User: My target is a PqqA binding protein from Gammaproteobacteria: MIENHHIINIAPLHRFQWEEAQQCFVILYPEGMVQLNPTAGEILRRCDGQRCVTDIVRDLQNTFPEGGNAIAADVSDFLEAAQEHGWISIK

My starting antibody Fv is: VH: EVQLQQSGAELVRPGALVKLSCKASGFDFSISSFHWVKQRPEQGLEWIGWIRLRGGGIIYDPRFRGKASITADTSSNTAYLQLSSLTSEDAAVYYCATLVIYEDELDYYWGQGTTLTVSA VL: DIQMTQSPSSLFASLGGKVTITCKASQDILDLLAWFQHKPGKGPRLLIHYADELAPGIPSRFSGSGSGRDYSFSISNLEPEDIATYYCLQALKAHTFGGGTKLEIK

Backbone model:
């Protein structure tokens, strides 16, 4: 279970990057590629091994004020799914 | 220690069905992926497909759809390859493989191979 | 699906020499390319992943390079144990091996 104080990073051997040809963020891993929707991309670009979940939510609320209170739930739901897929690590 | 133990050699008749197994030990099966690879001397290596247990999903090379069926049993830590409607073209050595990540290093571990012979 | 064209199909080289093998993909594969060594009676051995990153325990005389659709693999200071067949594998989609390169050393 991911909690607000957990510091989030991209998992080892995974690469997070923008792909111009696809016009989206992707996660590359040794066995494939995942194309990310814009929300997933914005969350993962903030998973820098420095920010905790609270910091990620706060940054997103400042950048996308129209998202309001829904951002926290969206981040929590996404990070749980990302952990299940092995895309992120927690410190 | 990571190990993949494949089932023994098979001799089958054309038109039959065979199920090959790959039993895993020494790593967490439930978060792993398993690849199946066909080897014929003149054709080199052919990737058949994989099953990813973490997050789910099975992907086949288009040439093996309808021929191959990949499954796994987490209670026995075993991956399976089923081949149907066998012909002489299916005679090959079949390998299973898994990618294991340990302390931020990755490697592939391979089974010993299963020889499949198809005879009239 | 993604096609992989590996060249050459066979090579002859001298001990201590250098060889280069190429793989061309039918589309950009985003550096998701691995190189494997395969000897008879054994499973393949991973040498390089992500086009240029050595696998654990692989000596630095093995190297990879390339991007996009065009990738190269080299072995320098060839040793007798390097006699093998080498394969590239694209991992972007339903994986595809190259046709293989049989290396012989004389």
């Amino acid at each position: 279970m991911i909690e607000n104080h957990h510091i989030i990073n991209i998992a080892p051997l995974h690469r997070f990057q923008w792909e111009e040809a696809q016009q989206c963020f992707v996660i590359l891993y040794p066995e494939g590629m995942v194309q990310l929707n814009p929300t997933a991309g914005e969350i993962l670009r903030r998973c820098d091994g420095q920010r905790c979940v609270t910091d990620i939510v706060r940054d997103l609320q400042n950048t996308f004020p129209e998202g309001g209170n829904a951002i926290a739930a969206d981040v929590s739901d996404f990070l749980e799914a990302a952990q299940e897929h092995g895309w992120i690590s927690i410190k | 220690e990571v190990q993949l133990q494949q089932s023994g050699a098979e001799l089958v008749r054309p038109g039959a069905l065979v199920k090959l197994s790959c039993k895993a030990s020494g790593f967490d099966f439930s978060i792993s992926s398993f690849h199946w690879v066909k080897q014929r001397p003149e054709q080199g290596l052919e990737w058949i497909g994989w099953i990813r247990l973490r997050g789910g999903g099975i992907i086949y090379d288009p040439r093996f759809r309808g021929k191959a069926s990949i499954t796994a049993d987490t209670s026995s830590n075993t991956a399976y390859l089923q081949l149907s409607s066998l012909t002489s073209e299916d005679a090959a050595v079949y390998y299973c493989a898994t990618l294991v990540i340990y302390e931020d290093e990755l490697d592939y571990y391979w089974g010993q191979g299963t020889t499949l012979t198809v005879s009239a | 699906d993604i096609q992989m064209t590996q060249s050459p199909s066979s090579l002859f080289a001298s001990l201590g020499g250098k060889v280069t093998i190429t793989c061309k993909a039918s589309q950009d594969i985003l550096d998701l390319l691995a190189w494997f060594q395969h000897k008879p009676g054994k499973g393949p051995r991973l040498l390089i992943h992500y086009a240029d990153e050595l696998a654990p325990g692989i000596p630095s005389r093995f190297s990879g390079s390339g991007s996009g659709r065009d990738y190269s693999f080299s072995i320098s200071n060839l040793e007798p144990e390097d006699i093998a067949t080498y394969y590239c594998l694209q991992a972007l989609k339903a994986h595809t091996f190259g046709g293989g390169t049989k290396l012989e050393i004389k």

Where do they meet?

Expert: Every structure and outcome here is a prediction, with nothing measured. Numbering runs sequentially along each chain.

The site centers on the target loop holding Pro30 and Glu31. Heavy-chain Ser33 and His35 hydrogen-bond to Glu31, while light-chain Tyr50 bonds to the backbone of target Leu13, Leu28 and Tyr29. Heavy-chain Arg54 reaches a helix end at target Glu84 and His85.

User: What about light-chain glutamate 53 to glutamine with histidine 95 to asparagine?

Expert: This variant is expected to bind about as well as the start, which remains the parent, the design that further substitutions build on. In CDR-L2, Gln53 gives up a salt bridge to target Arg15. In CDR-L3, Asn95 loses histidine's packing and hydrogen bond with target Glu31. The contacts don't explain why these losses are tolerated.

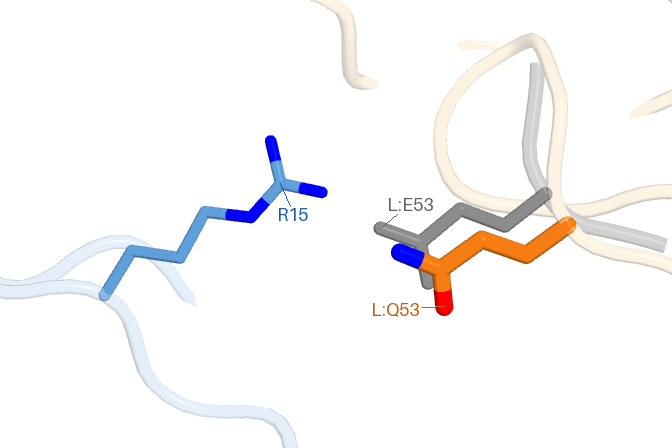
Light-chain glutamate 53 to glutamine beside target Arg15, with the old side chain gray, the new one orange and the target blue. Each close-up shows one of several predicted models, with close polar atoms joined by dashes; some don't hold up in repeat predictions, and the text doesn't count them.

User: And heavy-chain leucine 99 to proline?

Expert: That is expected to be a stronger binder, and it becomes the parent. In CDR-H3, Leu99 rests against target Pro30 and Glu31, whereas proline keeps only Glu31. Since no contact is gained, the benefit may come from proline's ring restricting the loop to a suitable shape.

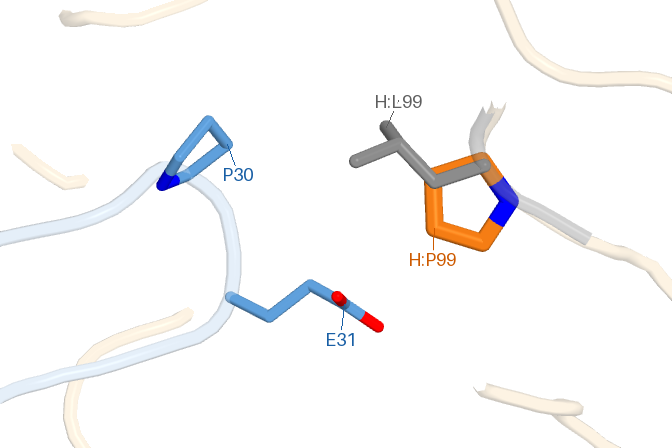
Heavy-chain leucine 99 to proline, with target Pro30 and Glu31.

User: What if heavy-chain proline 99 to leucine and aspartate 104 to glutamate join light-chain leucine 30 to histidine?

Expert: A much weaker binder is expected. Leu99 regains target Pro30, and Glu104, also in CDR-H3, meets target Pro12 as aspartate does. In CDR-L1, His30 keeps leucine's contacts with target Glu19 and Leu28, adding a hydrogen bond to Glu19. Losing the proline probably contributes, but histidine's share is unclear.

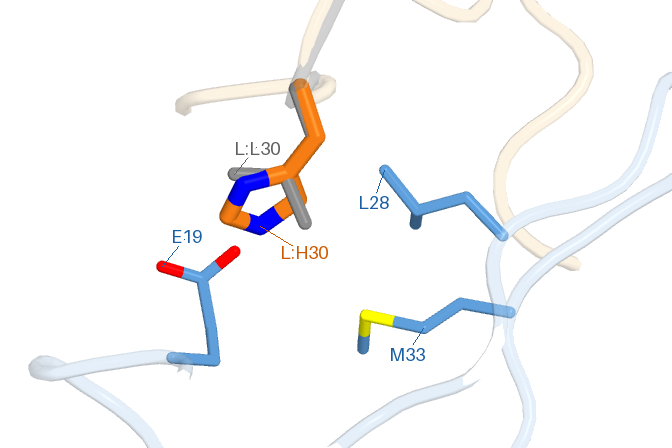
Light-chain leucine 30 to histidine, near target Glu19, Leu28 and Met33.

User: And heavy-chain aspartate 104 to glutamate alone?

Expert: Predicted binding is essentially unchanged, so the parent stays. Both acidic side chains lie against target Pro12, and the extra length seems unimportant. This suggests the previous variant's decline comes from one or both of its other substitutions.

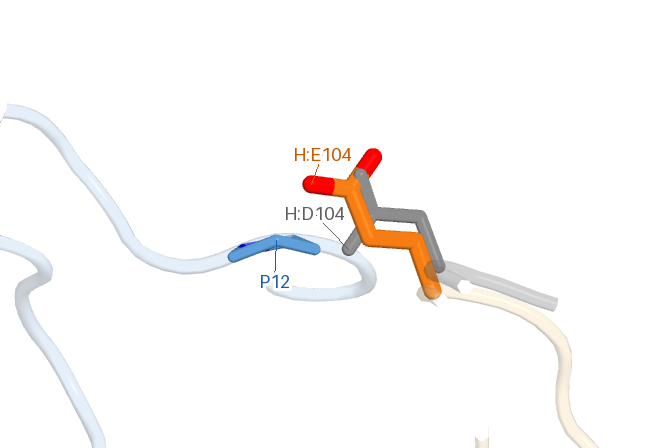
Heavy-chain aspartate 104 to glutamate, beside target Pro12.

User: How about heavy-chain tyrosine 108 to histidine?

Expert: It is expected to be a weaker binder. Tyr108 in CDR-H3 only grazes target Glu31, and histidine makes no lasting contact. So small a difference explains little, though the larger ring may help support the loop.

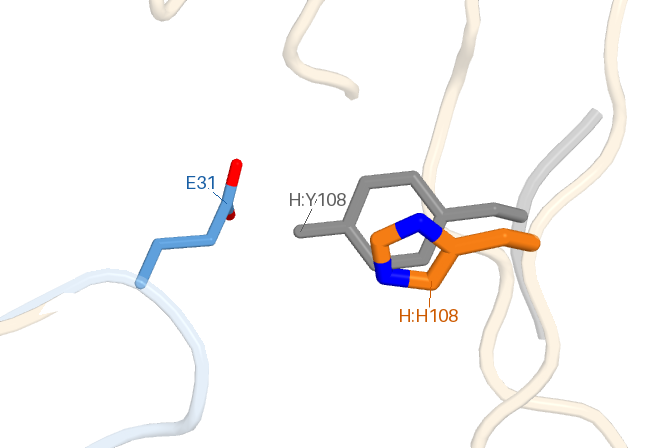
Heavy-chain tyrosine 108 to histidine, near target Glu31.

User: What about heavy-chain phenylalanine 34 to threonine and aspartate 104 to glutamate, plus light-chain lysine 93 to asparagine?

Expert: Together they give what is expected to be a stronger binder, and all three carry forward. Neither position 34 in CDR-H1 nor 93 in CDR-L3 consistently touches the target, before or after. Glu104 stays against target Pro12, while light-chain Leu32 loses target Leu28. Glu104 is neutral alone, which points toward the other substitutions, but the contacts leave the gain unexplained.

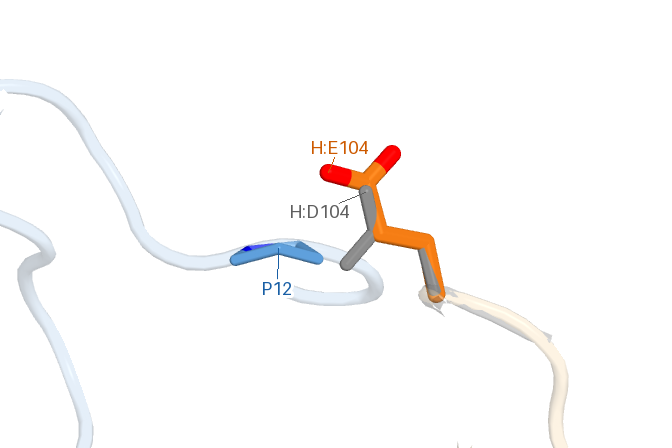
Heavy-chain aspartate 104 to glutamate in this variant, with target Pro12.

User: And heavy-chain proline 99 to arginine and glutamate 104 to asparagine, with light-chain leucine 92 to isoleucine?

Expert: This variant is expected to be a far weaker binder. The parent's residues touch target Glu31, Pro12 and Met33, respectively, but the variant cannot be placed reliably on the target. Arginine might look like a partner for Glu31, yet could be too bulky here. Its effect cannot be separated from the others.

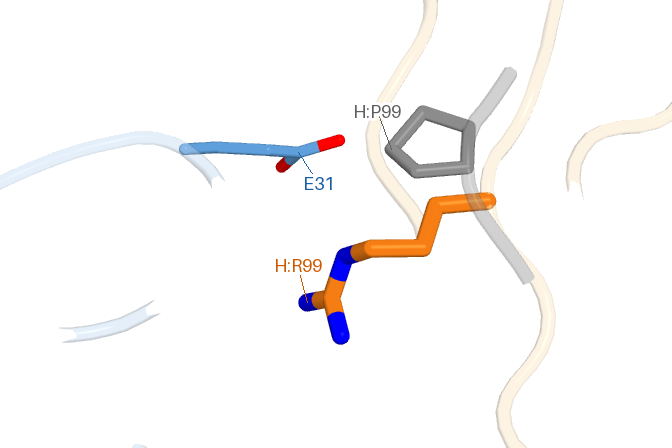
Heavy-chain proline 99 to arginine, with target Glu31.

User: What does heavy-chain glutamate 103 to glycine do?

Expert: Binding is expected to stay about level, and the parent is kept. Glu103 in CDR-H3 has no persistent target contact, and glycine merely brushes target Pro12, so this side chain appears dispensable.

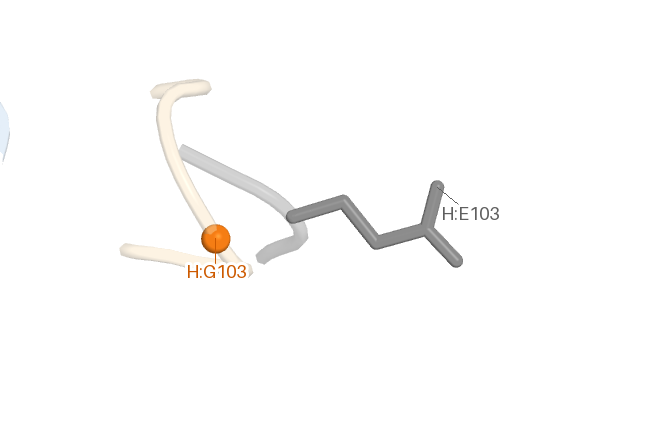
Heavy-chain glutamate 103 to glycine, with no target residue near enough to show.

User: And heavy-chain arginine 54 to lysine with tyrosine 108 to phenylalanine?

Expert: The pair is expected to make a weaker binder. In CDR-H2, lysine keeps the hydrogen bond to the backbone of target Glu84, but leans on that residue instead of His85 and Gly86. Phe108 loses tyrosine's faint contact with target Glu31. Arginine's flat tip or tyrosine's hydroxyl may matter, and gains elsewhere, including a bond from heavy-chain Arg52 to target Tyr29, do not compensate.

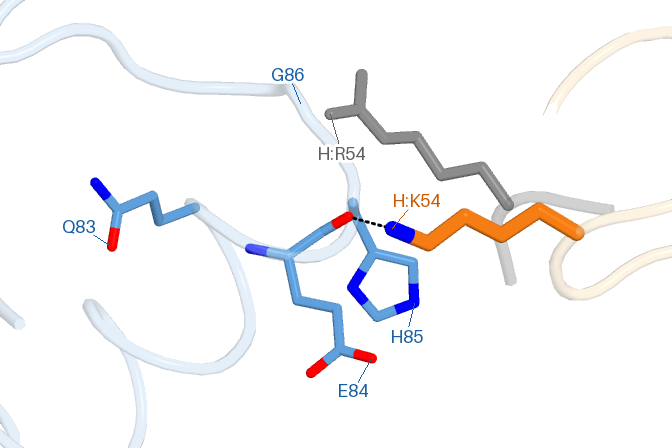
Heavy-chain arginine 54 to lysine, beside target Gln83 through Gly86.

User: How about heavy-chain serine 32 to tyrosine and glycine 57 to isoleucine?

Expert: A stronger binder is expected, and this becomes the parent. Position 32 in CDR-H1 has no stable target contact either way. In CDR-H2, Ile57 just reaches target Tyr29, which glycine does not. Elsewhere, heavy-chain Arg54 gains a hydrogen bond to the backbone of target Gln83, heavy-chain Ile101 meets target Pro30, and light-chain His49 meets target Leu13. The benefit may therefore be indirect, and neither substitution can be credited alone.

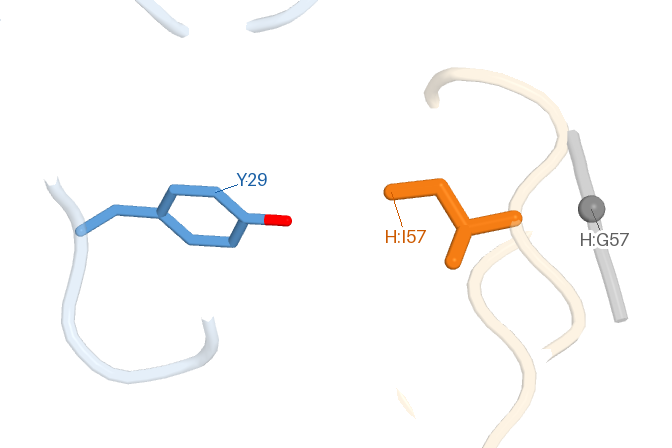
Heavy-chain glycine 57 to isoleucine, near target Tyr29.

User: What about light-chain leucine 32 to phenylalanine and asparagine 93 to phenylalanine?

Expert: That is expected to be a much weaker binder. In the current parent, both residues sit against target Gly32, and Asn93 now hydrogen-bonds to the backbone of target Glu31 and Met33. The variant has no trustworthy modelled placement. Two large rings may crowd this close approach, though either could be responsible.

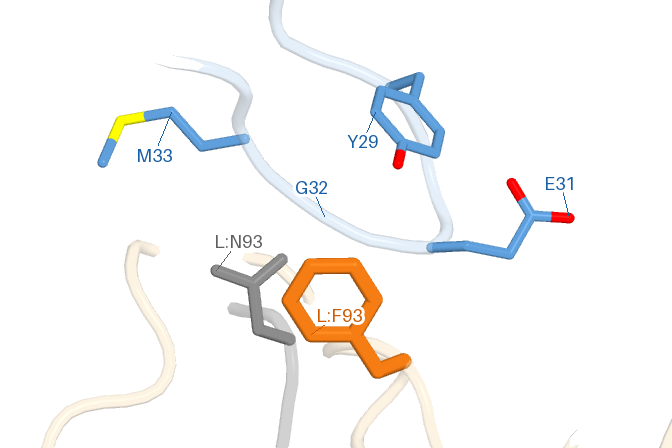
Light-chain asparagine 93 to phenylalanine, with target Tyr29, Glu31, Gly32 and Met33.

User: And heavy-chain proline 99 to tyrosine with light-chain leucine 92 to phenylalanine?

Expert: The prediction is a far weaker binder. Tyr99 touches target Pro30 as well as Glu31, and Phe92 in CDR-L3 settles against target Met33, which leucine now only skims. However, heavy-chain Arg54 loses its bond to target Glu84, and heavy-chain Ile101 and Glu104 lose target Pro30 and Pro12. The rings may gain local packing by displacing other parts of the interface.

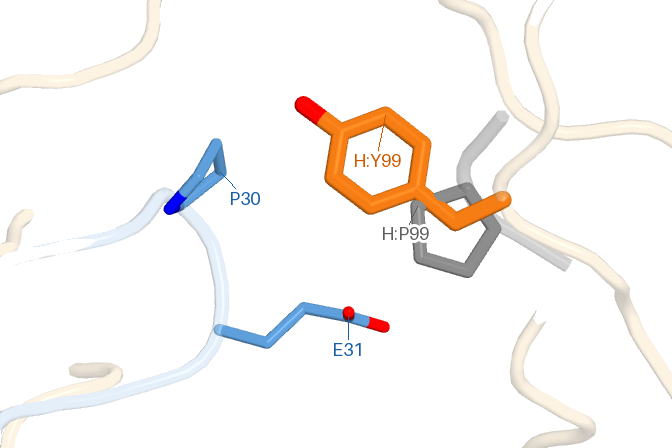
Heavy-chain proline 99 to tyrosine, beside target Pro30 and Glu31.

User: What if heavy-chain glutamate 104 to aspartate joins light-chain aspartate 31 to serine and leucine 32 to methionine?

Expert: This is expected to be a weaker binder. Asp104 keeps target Pro12. In CDR-L1, Ser31 loses a glancing contact with target Arg15, while Met32 reaches target Leu28 besides Gly32. Heavy-chain Ile101 and light-chain Tyr50 both lose their packing against target Pro30, which may outweigh that gain.

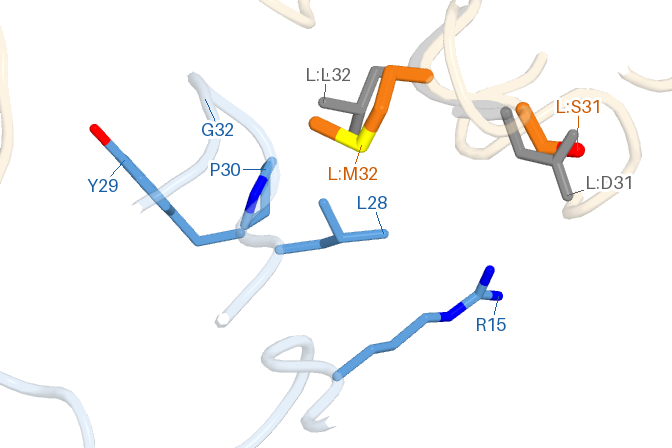
Light-chain leucine 32 to methionine and aspartate 31 to serine, near target Arg15, Leu28, Pro30 and Gly32.

User: And light-chain leucine 30 to isoleucine with alanine 91 to serine?

Expert: Relative to the parent, a weaker binder is expected. Ile30 retains target Glu19 and Leu28. In CDR-L3, Ser91 trades alanine's backbone hydrogen bond with target Gly32 for a bond to the Pro30 backbone and contact with Glu31. Light-chain Asn93 also loses its backbone bond to target Glu31, so disturbed backbone pairing is a plausible cause.

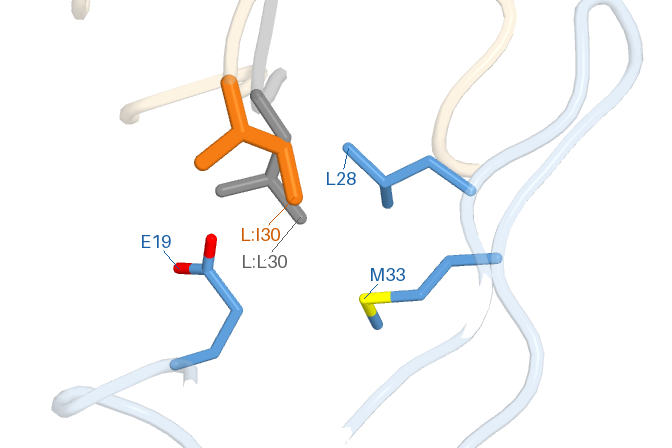
Light-chain leucine 30 to isoleucine, with target Glu19, Leu28 and Met33.

User: How about heavy-chain serine 33 to tryptophan?

Expert: It is expected to be a much weaker binder. Serine's hydrogen bond from CDR-H1 to target Glu31 gives way to ring packing. Heavy-chain His35 and Trp50 lose their packing against target Glu31 and Tyr29, respectively. Although Glu31 gains hydrogen bonds elsewhere, its carboxylate seems better served by a small hydroxyl here.

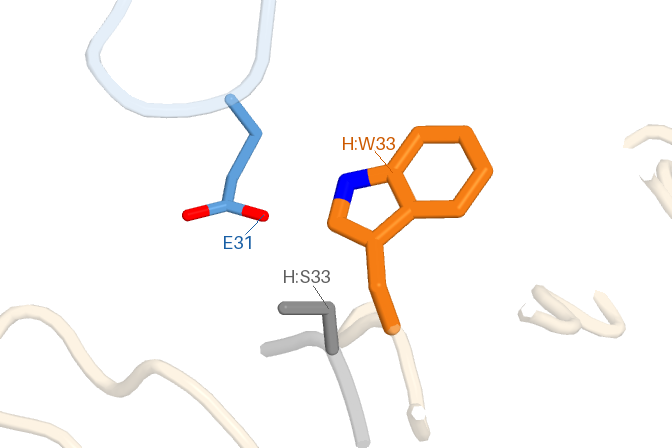
Heavy-chain serine 33 to tryptophan, beside target Glu31.

User: Which design comes out best?

Expert: The variant that introduces heavy-chain Tyr32 and Ile57: VH: EVQLQQSGAELVRPGALVKLSCKASGFDFSIYSTHWVKQRPEQGLEWIGWIRLRGGIIIYDPRFRGKASITADTSSNTAYLQLSSLTSEDAAVYYCATPVIYEEELDYYWGQGTTLTVSA VL: DIQMTQSPSSLFASLGGKVTITCKASQDILDLLAWFQHKPGKGPRLLIHYADELAPGIPSRFSGSGSGRDYSFSISNLEPEDIATYYCLQALNAHTFGGGTKLEIK

It also inherits heavy-chain Thr34, Pro99 and Glu104, and light-chain Asn93. Its interface is confidently modelled, and it is expected to be a much stronger binder than the start.

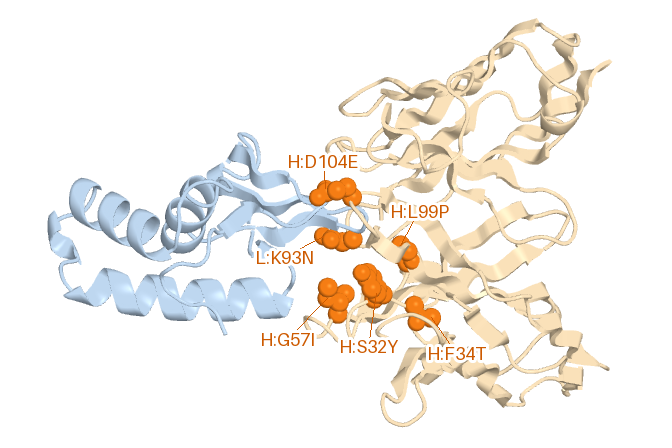
The final complex, with the target pale blue, the binder pale orange and side chains differing from the start as orange spheres.

User: So what does this target want from a binder?

Expert: The predictions favor a close fit around target Glu31: hydrogen bonds from small heavy-chain Ser33 and from His35, an aromatic wall from Trp50, and compact Pro99. Hydrophobic heavy-chain Ile101 and Leu106 cover target Pro30.

They also favor hydrogen bonds to the target's backbone, from light-chain Tyr50, Ala91 and Asn93 and heavy-chain Arg54. Tyr50, His35 and Trp50 are never varied, so their case rests on contacts, as does that of Ile101 and Leu106. Tyrosine is preferred at heavy-chain 108 despite little contact, while heavy-chain 104 accepts either acid and the salt bridge to target Arg15 appears optional.

Above all, the predictions disfavor added bulk around target Pro30 through Met33. Tryptophan at heavy-chain 33 is the cleanest example, and combined substitutions suggest the same caution at heavy-chain 99 and light-chain 32, 92 and 93.